The target is TonB from Chromatiaceae, possibly a single domain of the protein. Its site consists mainly of loops rich in proline and arginine, and the binder is a 119-residue nanobody, numbered sequentially rather than by an antibody scheme. All structures and binding effects described here are computed, not measured.

Target sequence: MHAGTTPSKRTESRTEQTGVDRPARPIAGNPPPRYPRRARRQGVEGRVLIRVVVGADGRVGATTLIESSGHRLLDDAALRAVARWRFAPAWQAGRAVAAQLTVPVIFRLESG

Starting binder: QVQLVESGGGLVQAGGSLRLSCAASGIIFDIDTVGWYRQAPGKERELVAGIFFDDGTKYYADSVKGRFTISRDNAKNTVYLQMNSLKPEDTAVYYCAAGNEDDPFDNYWGQGTQVTVSS

Modelled complex:
């Protein structure tokens, strides 16, 4: 069972971006975080909210934990995963610009 | 439930061109973005190009900008990667990934197609 989403589950909405004409948008292919072994073994689930800065090059720069899942293992796994994400960058006034968004990461244990 | 099949790879001399296809079948209603990735031996998989279906927004990695073009044929459920002015450094297995922008972790991947550019 993978962290993040499943087709049969409610999808968390991503944060709106402010101050730009076109928001940064995640391109298909970003891998989900690995469910930490210890957390899976202990049956730990949760949701992590992370503010990310997406640079003008579409890469994630700074990440900030906005809302902890209550479990450090899940928080750390989520931070590592979103740091590697790729985006089409935000645009303002005809140029790619850095922008911030909040990304929810959900850890659930289910068979599907 | 969604199957992606890449095709169009092969052996080509430097300076040549290839057109890769990513054909989607199955339950594709929720697919609204596709990315092309490549992976050379011993290297991490890297994003090459992406497209969003709603407004046609496209993204290109700096290393391929001006040489590669991503496009979509909605009638055939196929996304293309036209690769011109190929260089030996473009040698890799090319993969397409399809997903929904609102569920970025729920992606489908093809099996890959080999592109080899000889000097």
């Amino acid at each position: 069972m993978h962290a993040g989403t499943t087709p049969s589950k409610r999808t968390e909405s991503r944060t709106e971006q402010t101050g730009v004409d076109r928001p940064a948008r995640p391109i298909a292919g970003n891998p989900p975080p690995r469910y930490p072994r210890r957390a899976r073994r202990q049956g730990v689930e949760g949701r992590v909210l992370i503010r990310v800065v997406v640079g003008a090059d579409g890469r994630v720069g700074a990440t900030t934990l906005i809302e902890s899942s209550g479990h450090r293992l899940l928080d750390d796994a989520a931070l590592r995963a979103v740091a590697r994400w790729r985006f089409a960058p935000a645009w303002q006034a005809g140029r790619a610009v850095a922008a911030q968004l909040t990304v929810p990461v959900i850890f659930r244990l289910e068979s599907g | 439930q969604v199957q992606l099949v890449e095709s169009g790879g092969g052996l080509v001399q430097a300076g040549g061109s290839l057109r890769l296809s990513c054909a989607a079948s199955g339950i594709i209603f929720d697919i609204d973005t596709v990315g092309w990735y490549r992976q050379a031996p011993g290297k991490e998989r890297e994003l090459v190009a992406g497209i969003f279906f709603d407004d046609g927004t496209k993204y290109y990695a700096d290393s391929v900008k001006g040489r590669f073009t991503i496009s979509r044929d909605n009638a055939k459920n196929t996304v293309y990667l036209q690769m011109n002015s190929l260089k030996p450094e473009d040698t890799a297995v090319y993969y397409c990934a399809a997903g929904n922008e609102d569920d970025p972790f729920d992606n489908y991947w093809g099996q890959g197609t080999q592109v080899t550019v000889s000097s």

Initially, the binder's CDR2 and CDR3 surround target Arg25 with acidic side chains, while Phe52 and framework residues cover the stretch running on to target Gly29. Each round modifies the best design so far, called the reference.

Bearing T57V+D106K, the binder is predicted to bind more strongly, and it becomes the reference. In CDR2, Thr57 hydrogen-bonds to target Arg22, whereas valine packs against it. CDR3 position 106 has no steady contact as either aspartate or lysine. Nonpolar packing or the change in charge could be responsible, since neither substitution is tested alone.

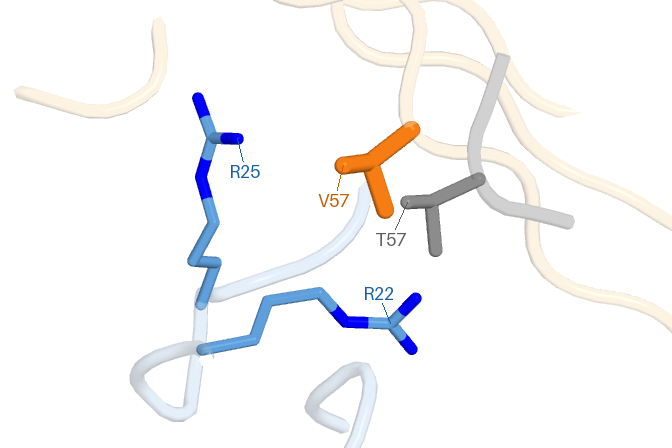
T57V beside target Arg22 and Arg25, with the old side chain gray, the new one orange and target residues blue. Only one of the repeated predictions is pictured each time, with dashes for its possible hydrogen bonds; the description keeps to bonds found in a majority of the models.

In the T33I variant, predicted recognition of the target is far poorer than in the reference. Thr33 in CDR1 rests against target Ala28, but isoleucine yields no reliable binding mode. A bulkier, branched and wholly nonpolar side chain may fit badly here.

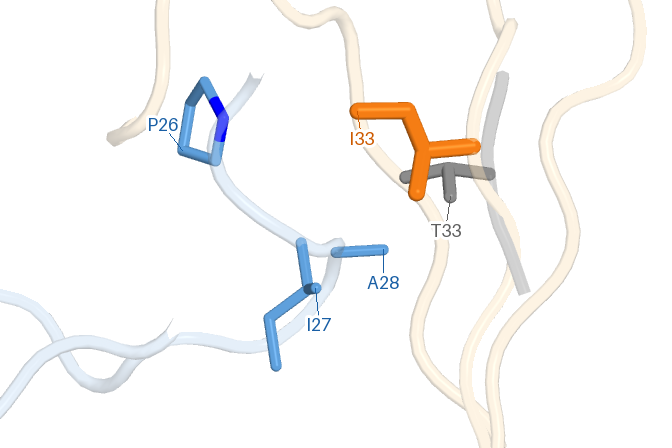
T33I with target Pro26, Ile27 and Ala28.

In the presence of F105E, modelled binding appears greatly diminished. In the reference, CDR3 Phe105 lies against target His2, Ala3, Pro32 and Pro33. Glutamate keeps Pro32, reaches Trp85 and Ile106, and hydrogen-bonds to the Ile106 backbone. That bond may not repay the cost of placing a charge among nonpolar residues.

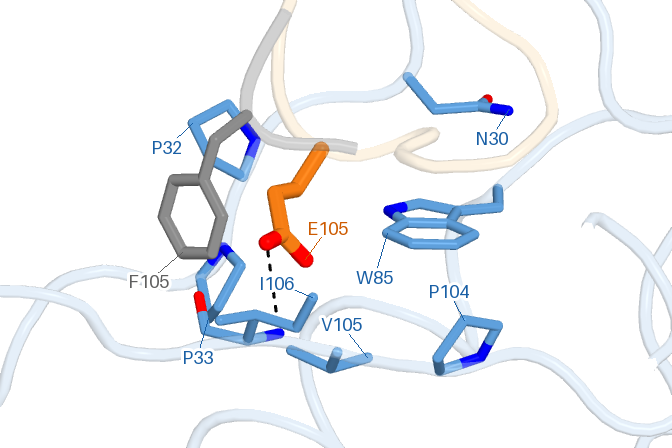
F105E near target Pro32, Trp85 and Ile106, with the old binder overlaid on the new pose.

For T33E+F105V, predicted affinity is about unchanged, and the reference stands. The binder shifts on the target. Glu33 keeps target Ala28, hydrogen-bonds to its backbone and adds Ile27, while Val105 contacts target Pro32, Pro33, Trp85 and Val105. Position 33 can thus hold a longer polar side chain in this pairing, although opposing effects of the two substitutions could be cancelling.

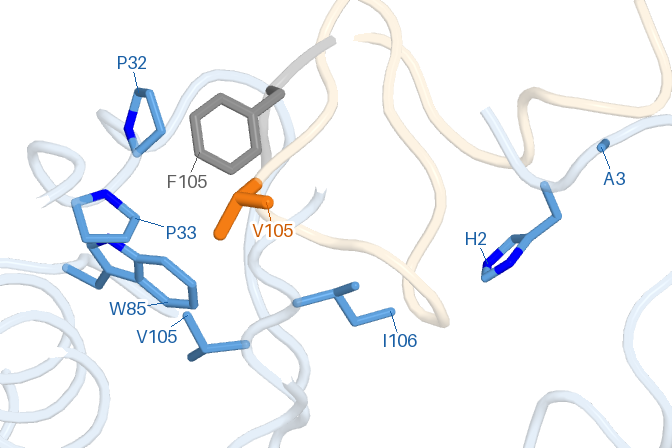
F105V near target Pro32, Pro33, Trp85 and Val105.

In the E101S variant, the computed interaction is weakened. CDR3 Glu101 forms a salt bridge with target Arg25 and packs against Arg25 and Pro26, whereas serine only grazes Pro26. Binder Tyr59 also loses target Ala88 and Pro89. Both the charge and the reach of glutamate probably matter.

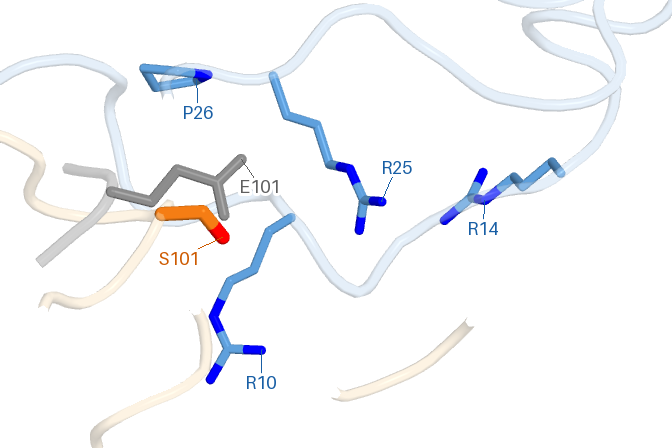
E101S with target Arg10, Arg14, Arg25 and Pro26.

Bearing D55A, the binder is expected to bind less strongly. Asp55 in CDR2 forms another salt bridge with target Arg25, and alanine makes no lasting contact. The neighboring acidic residues apparently cannot make up for its loss.

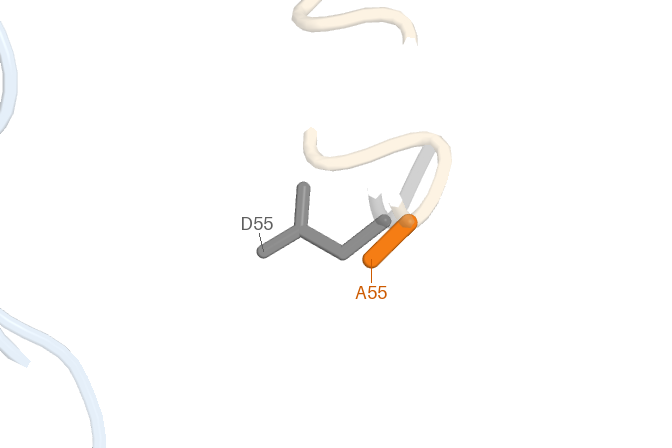
D55A, with the old binder overlaid on the new pose and no target residue close enough to be drawn.

In the F105G variant, predicted recognition is improved, and the substitution is carried forward. The ring's packing gives way to faint contact with target Asn30, Pro31, Pro32 and Trp85. Meanwhile, binder Asp103 gains target Ile106, and binder Pro104 exchanges target Pro33 for target Pro26 and Pro104. Glycine's small size and flexibility may let CDR3 settle more favorably, without the charge that glutamate brings.

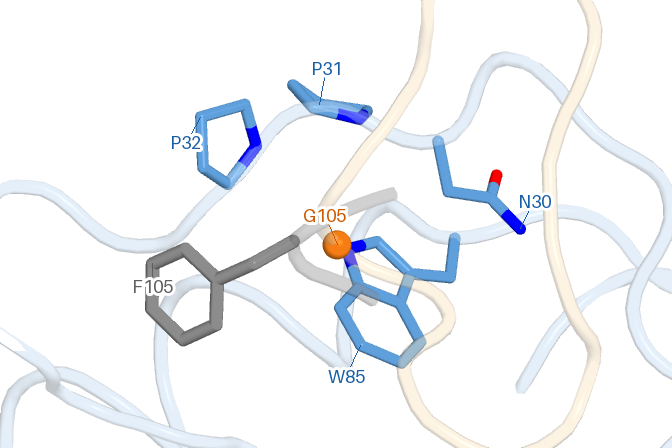
F105G near target Asn30, Pro31, Pro32 and Trp85, with the old binder overlaid on the new pose.

In the presence of G50R, predicted binding appears sharply diminished. Gly50 in CDR2 just brushes target Ile27, and with arginine no dependable complex emerges. There is probably too little room for a long side chain, and the nearby target arginines may repel its charge.

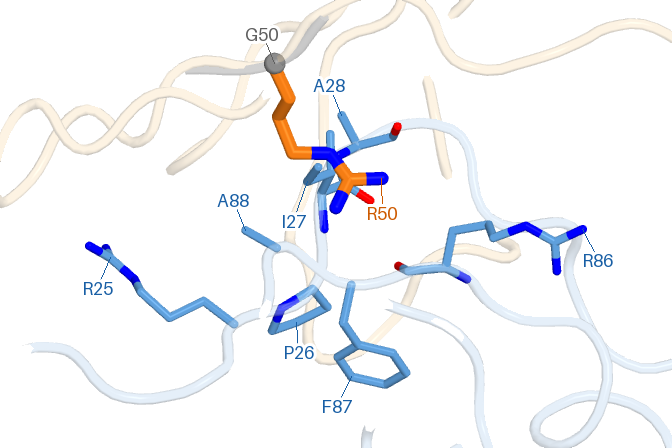
G50R near target Arg25, Ile27 and Arg86, with the variant overlaid on the earlier pose.

For D54N+N107R, a large loss of affinity is predicted. CDR2 Asp54 forms a salt bridge with target Arg25, which asparagine scarcely reaches. CDR3 Asn107 packs against target Gly29 and hydrogen-bonds to the backbone of Gly29 and Asn30, whereas arginine only lies against Pro32. Two polar anchors disappear together, so their separate costs are unknown.

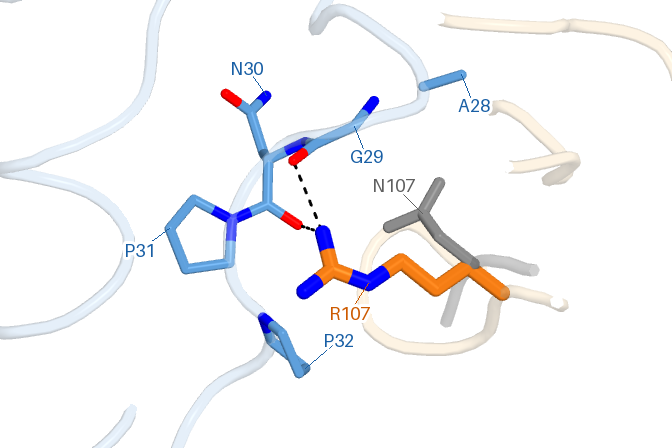
N107R beside the target segment from Ala28 to Pro32.

In the F52S variant, the modelled interaction is weakened. CDR2 Phe52 spans target Arg25, Pro26, Ile27 and Ala88, while serine retains only Arg25. Binder Thr33 gains a hydrogen bond to the target Ala28 backbone, but this apparently does not replace the ring's broad nonpolar contact.

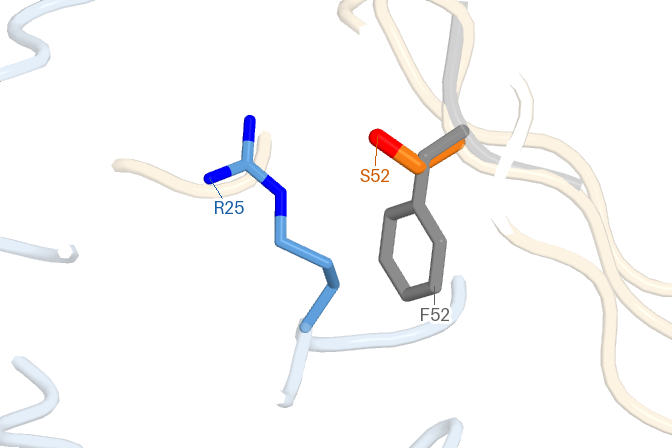
F52S beside target Arg25, with the old binder overlaid on the new pose.

Bearing F52E, the binder is predicted to bind far less strongly. No credible binding mode remains once the ring is replaced by a carboxylate. Although target Arg25 is close, the charge would also face Pro26, Ile27 and Ala88, which probably favor a nonpolar partner.

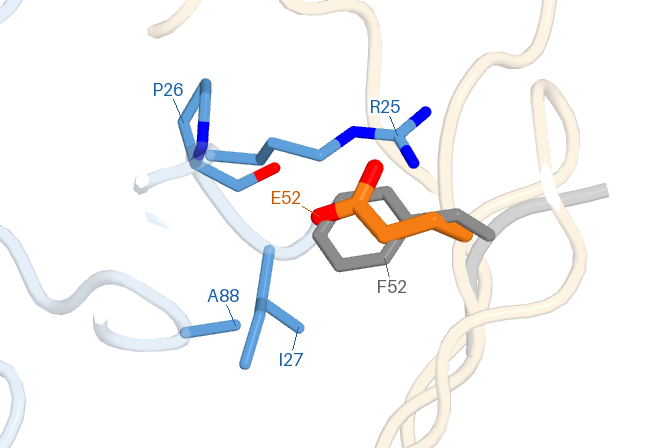
F52E with target Arg25, Pro26, Ile27 and Ala88, the variant overlaid on the earlier pose.

In the F52Y variant, computed recognition is far poorer than in the reference. Tyrosine keeps the ring that covers this patch, yet the binder cannot be placed with confidence. The added hydroxyl may be too large or too polar for the space, though no contacts are available to confirm this.

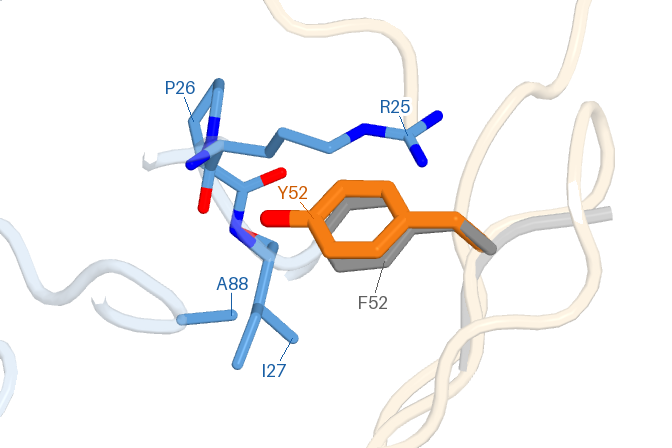
F52Y with target Arg25, Pro26, Ile27 and Ala88, the variant overlaid on the earlier pose.

In the presence of A97F+G105D, predicted binding appears greatly diminished. Ala97, at the base of CDR3, contacts target Ala28, and Gly105 lies lightly against the target's Pro31, Pro32 and Trp85 region. The variant has no reliable pose. Crowding at position 97 is plausible, as is an acidic penalty like that inferred for F105E, but the two cannot be separated.

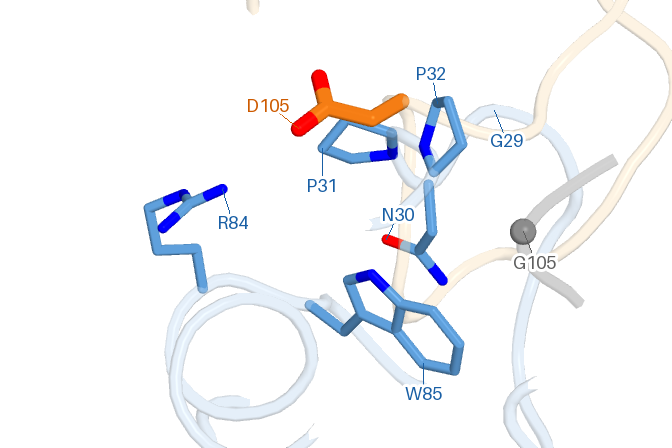
G105D near target Pro31, Pro32 and Trp85, with the variant overlaid on the earlier pose.

For A97R, a large drop in affinity is expected. Replacing the methyl group beside target Ala28 with a long, charged side chain leaves no convincing complex. Together with the variant containing A97F, this suggests that the position has little spare room.

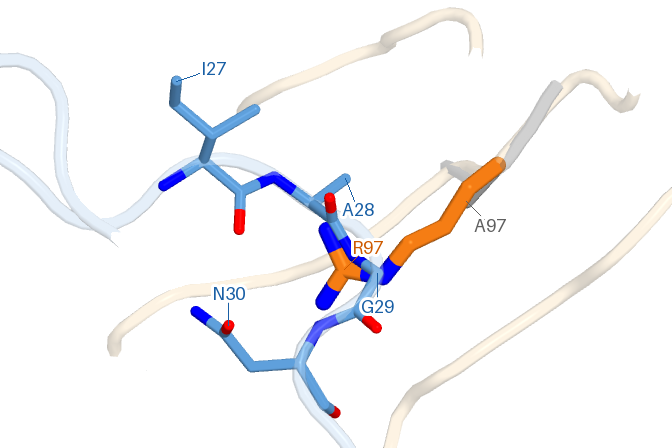
A97R beside the target segment from Ile27 to Asn30, with the variant overlaid on the earlier pose.

In the F52H variant, the predicted interaction is weakened. Histidine keeps contact with target Arg25 and hydrogen-bonds to the Pro26 backbone, but gives up the packing against Pro26, Ile27 and Ala88. As with the other replacements here, a more polar side chain seems a poor exchange for the phenyl ring.

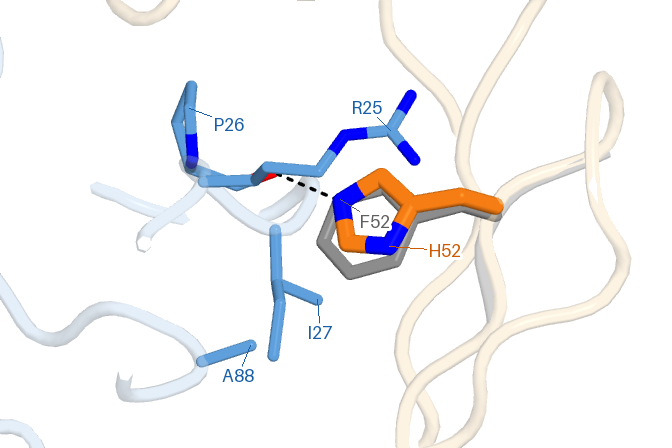
F52H with target Arg25, Pro26, Ile27 and Ala88.

Bearing D102S, the binder is predicted to bind more strongly, and it becomes the reference. CDR3 Asp102, initially paired with target Arg14, by now only skims target Pro104 and Ile106, and serine does the same. These contacts do not explain the gain, although removing an unpaired charge beside nonpolar residues could help.

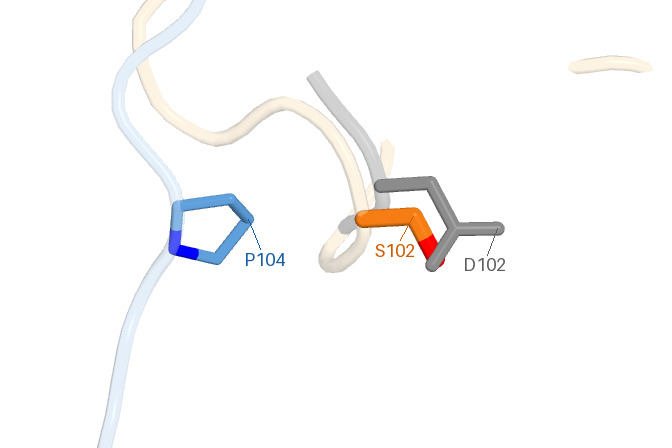
D102S beside target Pro104.

The best design overall carries T57V+D102S+F105G+D106K. It is predicted to bind far better than the starting binder, with a confidently modelled interface.

Final binder: QVQLVESGGGLVQAGGSLRLSCAASGIIFDIDTVGWYRQAPGKERELVAGIFFDDGVKYYADSVKGRFTISRDNAKNTVYLQMNSLKPEDTAVYYCAAGNESDPGKNYWGQGTQVTVSS

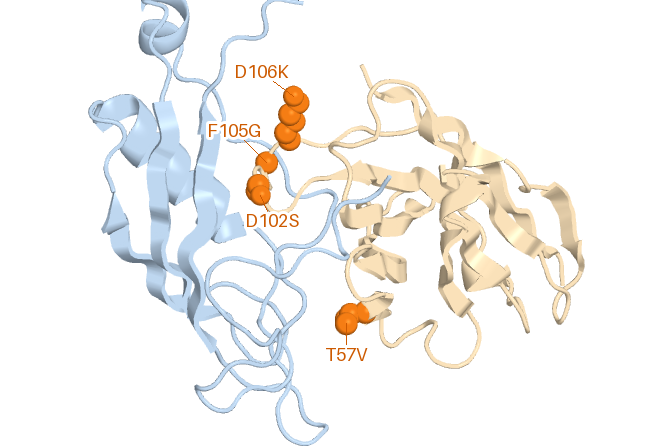
The final complex, with the target pale blue, the binder pale orange and side chains that differ from the start as orange spheres.

The predictions favor a binder that grips the target loop from Arg25 to Asn30. Binder Asp54, Asp55 and Glu101 supply the acidic partners for target Arg25, and the latter two are each supported by a single substitution. Binder position 52 prefers phenylalanine over every replacement tried, with Leu47 and Tyr59 adding nonpolar cover at target Ile27. Binder Tyr37 and Asn107 provide hydrogen bonds to the loop's backbone, while binder Thr33, Ala97 and Trp109 line target Ala28 and Gly29 in the designs that show these contacts.

In CDR3, the predictions favor glycine at 105 and serine at 102. In the final model, binder Pro104 rests against target Pro26, Trp85 and Pro104, and binder Asp103 forms a salt bridge with target Arg108. Val57 and Lys106 are supported only as a pair, and the lysine ends up close to the like charge of target Arg108. The changes to avoid are large side chains at binder positions 50 and 97, isoleucine at 33, polar replacements at 52, acidic residues at 105, and loss of the carboxylates around target Arg25.